# Antibody Fv variants against a P-II family nitrogen regulator

The target is a P-II family nitrogen regulator from Eubacteriales.

Target sequence (residues written without a prefix): MKDTKYELLIVIANQGYSGLIMDAARSENAGGGTVIHAKGTGMERAEQFLGVSLAAEKEMVLIVIKREDKNRIMRAIMDQAGTASKARSVILSLPVTSTAGLRLLEDEEPEAGIEE

Starting Fv (heavy chain H: and light chain L:, each numbered sequentially): VH: QVQLTESGPGLVAPSQSLSITCTVSGFSLTSSLVHWVRQPPGKGLEWLVVIYNVGDTDYNSALKSRLSISKDNSKSQVFLKMNSLQTDDTAMYYCARLDAKGYWGQGTTLTVSS VL: DIELTQSPATLSVTPGDSVSLSCRASQSVDDSLHWYQQKSHESPRLLIKYATTLQSGIPSRFSGSGSGTDFTLSINSVETEDFGMYFCQQREEYPYTFGGGTKLEIK

All structures and binding changes described here are computational predictions, unconfirmed by measurement.

## 1. H:A100→S / L:Y50→H

H:A100 in CDR-H3 only grazes D79, while L:Y50 in CDR-L2 packs against the helical residues R75 and D79. Relative to the starting Fv, the pair of replacements is likely beneficial for binding, and this mutant becomes the parent sequence.

L:H50 retains the packing on R75 and hydrogen-bonds to D79, whereas H:S100 remains marginal. An imidazole plausibly suits these charged neighbours, although neither replacement is tested alone.

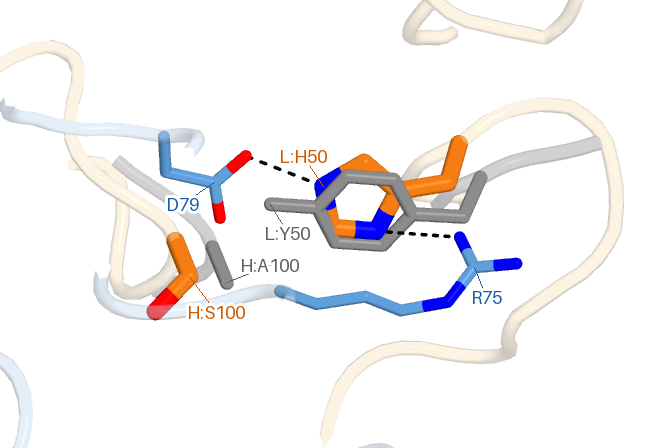
L:Y50→H and H:A100→S with R75 and D79, showing old side chains in gray, new ones in orange and target residues in blue. Dashes in these pictures mark polar contacts in a single prediction; the text counts only contacts that most of the models share.

## 2. H:T57→K

H:T57 in CDR-H2 makes only slight contact with K86. With lysine here, the Fv is predicted to bind much like the parent sequence, which is retained.

H:K57 hydrogen-bonds to K86 through its backbone, as threonine does in the starting Fv, and H:K101 gains a salt bridge to E28. A main-chain contact needs no particular side chain, which may explain the tolerance.

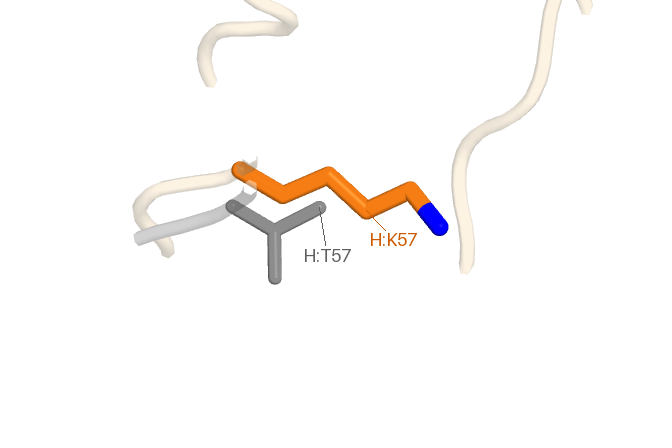
H:T57→K, with no target residue close enough to be drawn.

## 3. H:L33→H

H:L33 in CDR-H1 packs against the helical residue L20. Once it becomes histidine, the Fv is expected to grip the target more loosely than the parent sequence does, so leucine stays.

H:H33 still rests on L20 and hydrogen-bonds to the Q80 backbone, while L:T53 gains a hydrogen bond to R75. These additions may not repay the cost of placing a polar ring against a hydrophobic side chain.

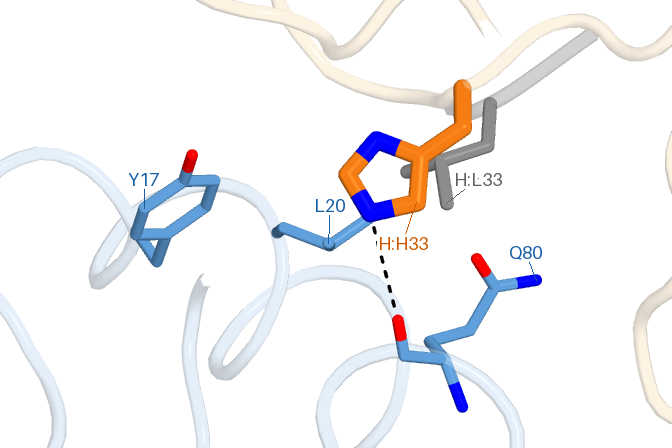
H:L33→H with Y17, L20 and Q80.

## 4. H:Y52→D

H:Y52 in CDR-H2 packs against Y17 and the loop residues S85 and K86, and hydrogen-bonds to the K86 backbone. The prediction for aspartate is essentially no change in binding, and the parent sequence stands.

H:D52 gives up those contacts for a hydrogen bond to Y17. H:N53 now packs on Y17, and H:S100 on E28. The new polar bond and the adjustments elsewhere may together compensate for the missing ring.

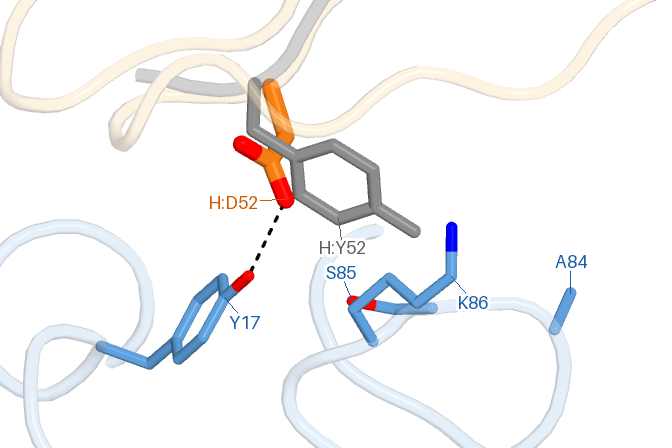
H:Y52→D with Y17, A84, S85 and K86.

## 5. H:D58→S / L:R91→F

H:D58 in CDR-H2 forms a salt bridge with K86, and L:R91 in CDR-L3 lies at the edge of contact with D79 and A84. Predicted binding is greatly diminished by the double replacement, which is discarded.

The mutant has no reliable modelled pose. Each replacement removes a charge complementary to a nearby target residue, so poorer electrostatic pairing is a possible cause, but their contributions cannot be separated.

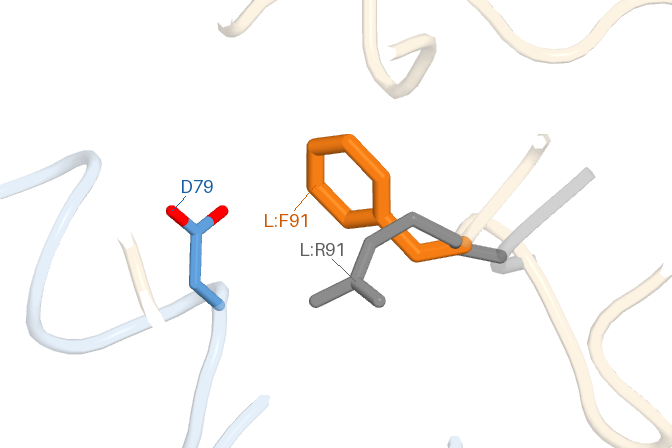
L:R91→F with D79.

## 6. H:Y52→L / H:K101→Y

H:Y52 bridges Y17 and the S85–K86 loop, while H:K101 in CDR-H3 merely brushes S27. Computationally, the double mutant compares very unfavorably with the parent sequence and is not kept.

Its placement on the target is uncertain. Leucine lacks the hydrogen-bonding side chain that both tyrosine and aspartate offer at H:52, although the aromatic ring introduced at H:101 could also contribute.

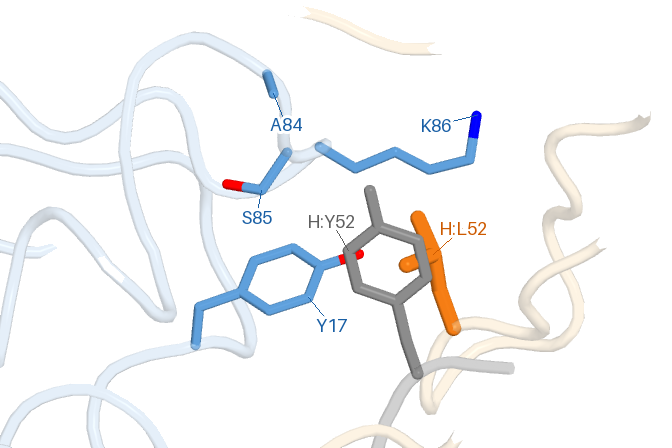
H:Y52→L overlaid on the parent pose, with Y17, A84, S85 and K86.

## 7. H:D56→W / L:H50→D

H:D56 in CDR-H2 hydrogen-bonds to Y17 and packs against K86. L:H50 packs on R75 and hydrogen-bonds to D79. Relative to the parent sequence, these replacements are likely highly detrimental to binding, and both are dropped.

No dependable complex emerges. Tryptophan may crowd the space between Y17 and K86, and aspartate at L:50 may repel D79. Either could account for the result.

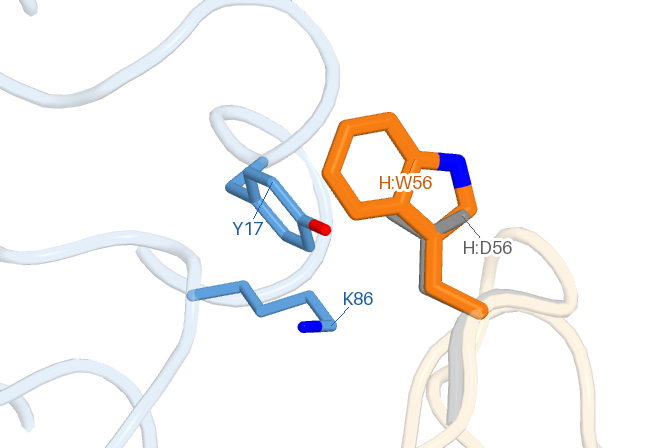
H:D56→W overlaid on the parent pose, with Y17 and K86.

## 8. L:Y94→F

L:Y94 in CDR-L3 packs against the loop residue A84. The phenylalanine mutant is predicted to bind about as well as the parent sequence and is not adopted.

L:F94 makes only light contact with A84 and S85. The tyrosine hydroxyl therefore seems dispensable when the ring is preserved.

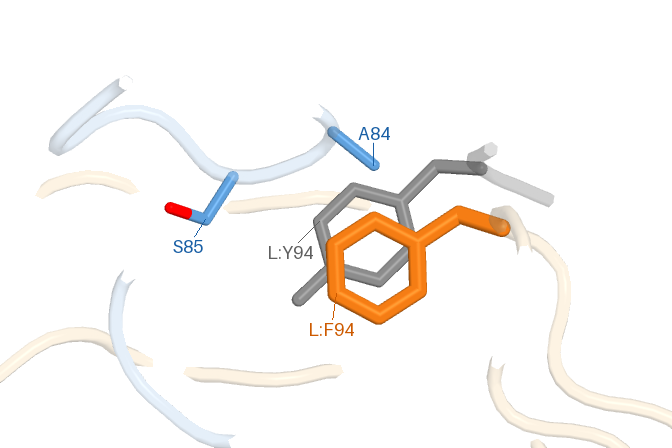
L:Y94→F with A84 and S85.

## 9. L:H50→E

L:H50 lies against R75 and shares a hydrogen bond with D79. With glutamate in its place, the Fv is expected to hold the target less tightly than the parent sequence does, so histidine remains.

L:E50 preserves the packing on R75 but loses the hydrogen bond and brings a negative charge close to D79. Repulsion probably outweighs any attraction to the arginine, which would also fit the aspartate in mutant 7.

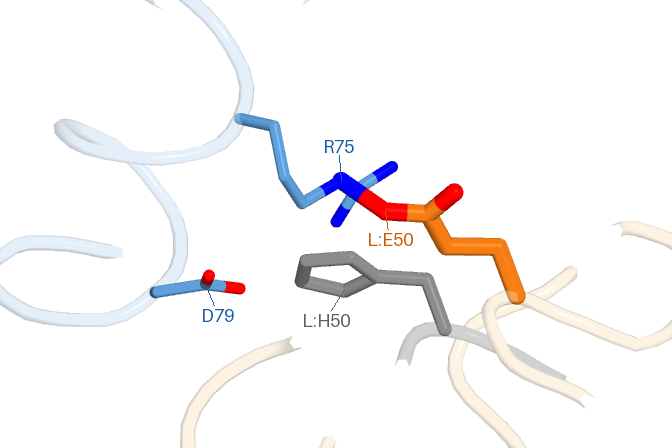
L:H50→E with R75 and D79.

## 10. H:S100→N

H:S100 has only a glancing contact with D79. Asparagine gives no appreciable change in predicted binding, and the parent sequence keeps serine.

H:N100 hydrogen-bonds to the helical residue E28. Such a bond may simply replace bonds to water and so yield little net gain.

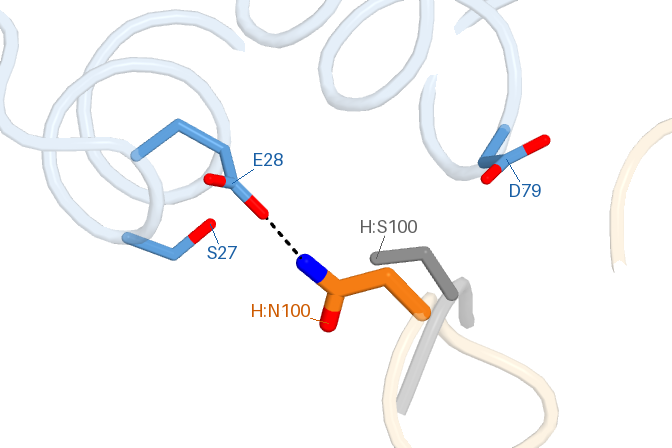
H:S100→N with S27, E28 and D79.

## 11. H:N53→L / L:Y94→V

H:N53 in CDR-H2 lightly contacts G16, Y17 and L20, and L:Y94 rests on A84. Modelled binding is sharply reduced when both are replaced, and the mutant is set aside.

The Fv cannot be positioned with confidence. Leucine removes a polar amide beside the target helix, and valine removes the ring that mutant 8 preserves. Which loss matters more is unresolved.

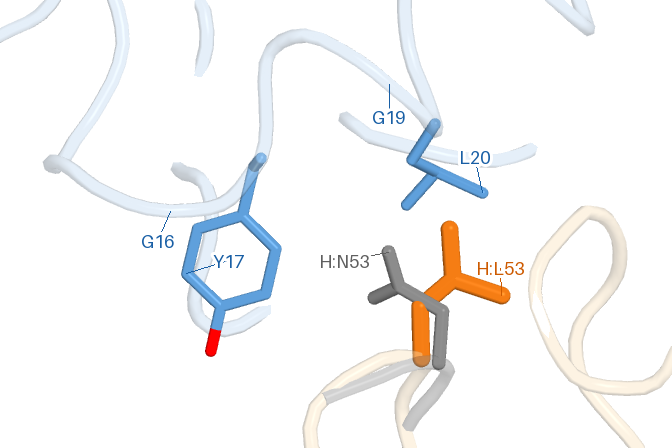
H:N53→L overlaid on the parent pose, with G16, Y17, G19 and L20.

## 12. L:Y96→R

L:Y96 in CDR-L3 is only marginally in contact with D79 and A84. Computationally, the arginine mutant compares very favorably with the parent sequence and takes its place.

L:R96 hydrogen-bonds to the D79 backbone. H:N53 gains packing on Y17, and L:Y94 shifts from A84 to S85. The long, flexible arginine apparently reaches a carbonyl that tyrosine leaves unengaged, and its positive charge may also suit the acidic surroundings.

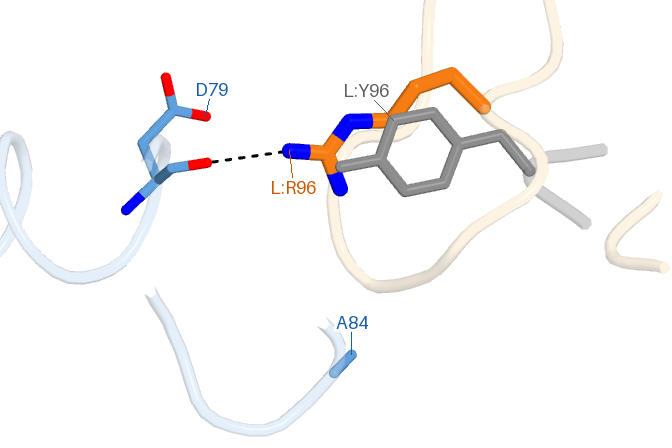
L:Y96→R with D79 and A84.

## 13. L:R91→H

In the new parent sequence, L:R91 forms a salt bridge with D79. Histidine here is likely neutral for binding and is not carried forward.

L:H91 scarcely reaches D79, but L:H50 hydrogen-bonds to that residue, and the framework residue L:K49 switches its salt bridge from E28 to D79. H:L33 gains packing on Q80, H:L98 loses its backbone hydrogen bond to Q80, and H:D99 no longer sits near the like-charged D23. These exchanges may roughly cancel, suggesting that D79 can accept alternative partners.

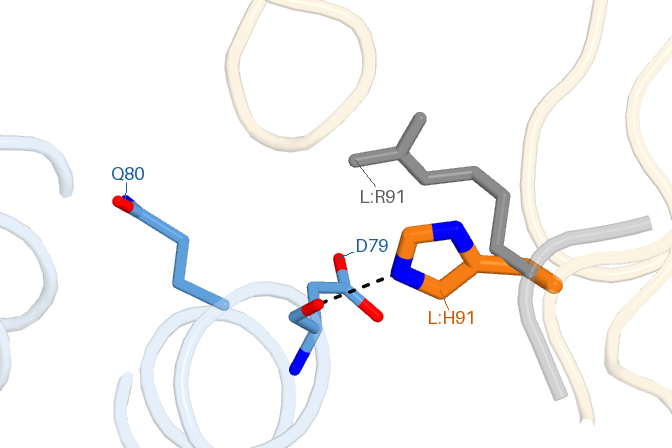
L:R91→H with D79 and Q80.

## 14. H:Y52→M

H:Y52 still packs against Y17, S85 and K86 and hydrogen-bonds to the K86 backbone. Once methionine is introduced, the Fv is expected to grip the target far more loosely than the parent sequence does, so tyrosine is retained.

No trustworthy pose is obtained. Together with the tolerated aspartate and the leucine in mutant 6, this suggests that H:52 needs a good hydrogen-bonding group and that hydrophobic bulk alone is insufficient.

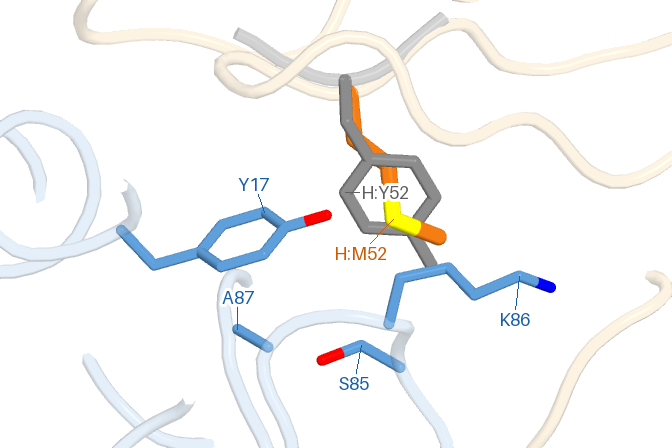
H:Y52→M overlaid on the parent pose, with Y17, S85, K86 and A87.

## 15. H:R97→K

H:R97 in CDR-H3 forms a salt bridge with the helical residue D23. Lysine gives a better predicted binder than the parent sequence, and the replacement is kept.

H:K97 preserves the salt bridge. H:L33 gains packing on Q80, while H:D99 loses its own packing there and H:T57 loses its backbone hydrogen bond to K86. The smaller charged group may let the loops settle differently, but the contacts do not clearly explain the gain.

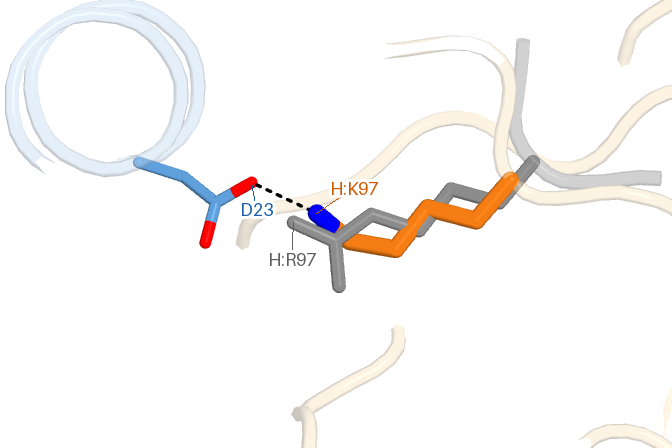
H:R97→K with D23.

## Final design and target preferences

Mutant 15 is the best design overall and is predicted to bind far better than the starting Fv, with a confidently modelled interface. It carries H:R97→K / H:A100→S / L:Y50→H / L:Y96→R.

Final Fv: VH: QVQLTESGPGLVAPSQSLSITCTVSGFSLTSSLVHWVRQPPGKGLEWLVVIYNVGDTDYNSALKSRLSISKDNSKSQVFLKMNSLQTDDTAMYYCAKLDSKGYWGQGTTLTVSS VL: DIELTQSPATLSVTPGDSVSLSCRASQSVDDSLHWYQQKSHESPRLLIKHATTLQSGIPSRFSGSGSGTDFTLSINSVETEDFGMYFCQQREEYPRTFGGGTKLEIK

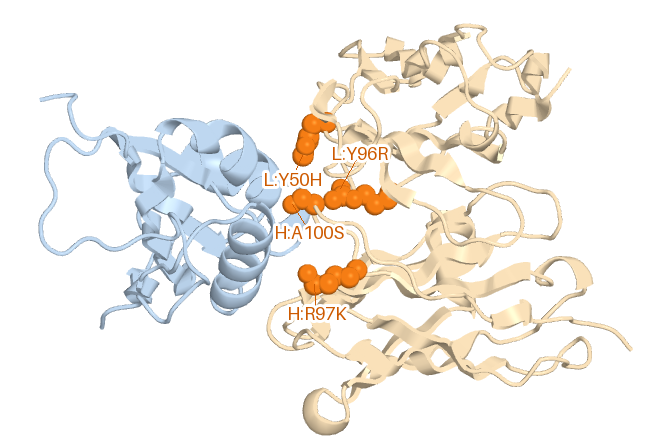
The final complex, with the target in pale blue, the binder in pale orange and side chains that differ from the start as orange spheres.

Around R75 and D79, the predictions favor cationic and hydrogen-bonding side chains. The clearest single gain comes from L:R96, which engages the D79 backbone. L:R91 pairs with the D79 side chain, although histidine is tolerated, while L:H50 packs on R75 and L:D31 forms a salt bridge with it.

Along the helical face from L20 to E28, they favor a hydrophobic leucine at H:33 against L20 and a positive charge at H:97 against D23, preferably lysine. E28 pairs with L:K49 and accepts a small polar neighbour, serine or asparagine, at H:100.

At Y17 and the A84–K86 loop, they favor a side chain able to hydrogen-bond at H:52, either tyrosine or aspartate. H:N53, H:D56, H:D58 and an aromatic ring at L:94 also appear worth preserving, though the evidence against replacing them comes only from double mutants.

The predictions argue against an acidic residue at L:50 beside D79, histidine at H:33 against L20, and methionine or probably leucine at H:52. An added hydrogen bond does not by itself ensure better predicted binding, so each side chain needs to suit the charge and polarity of its surroundings.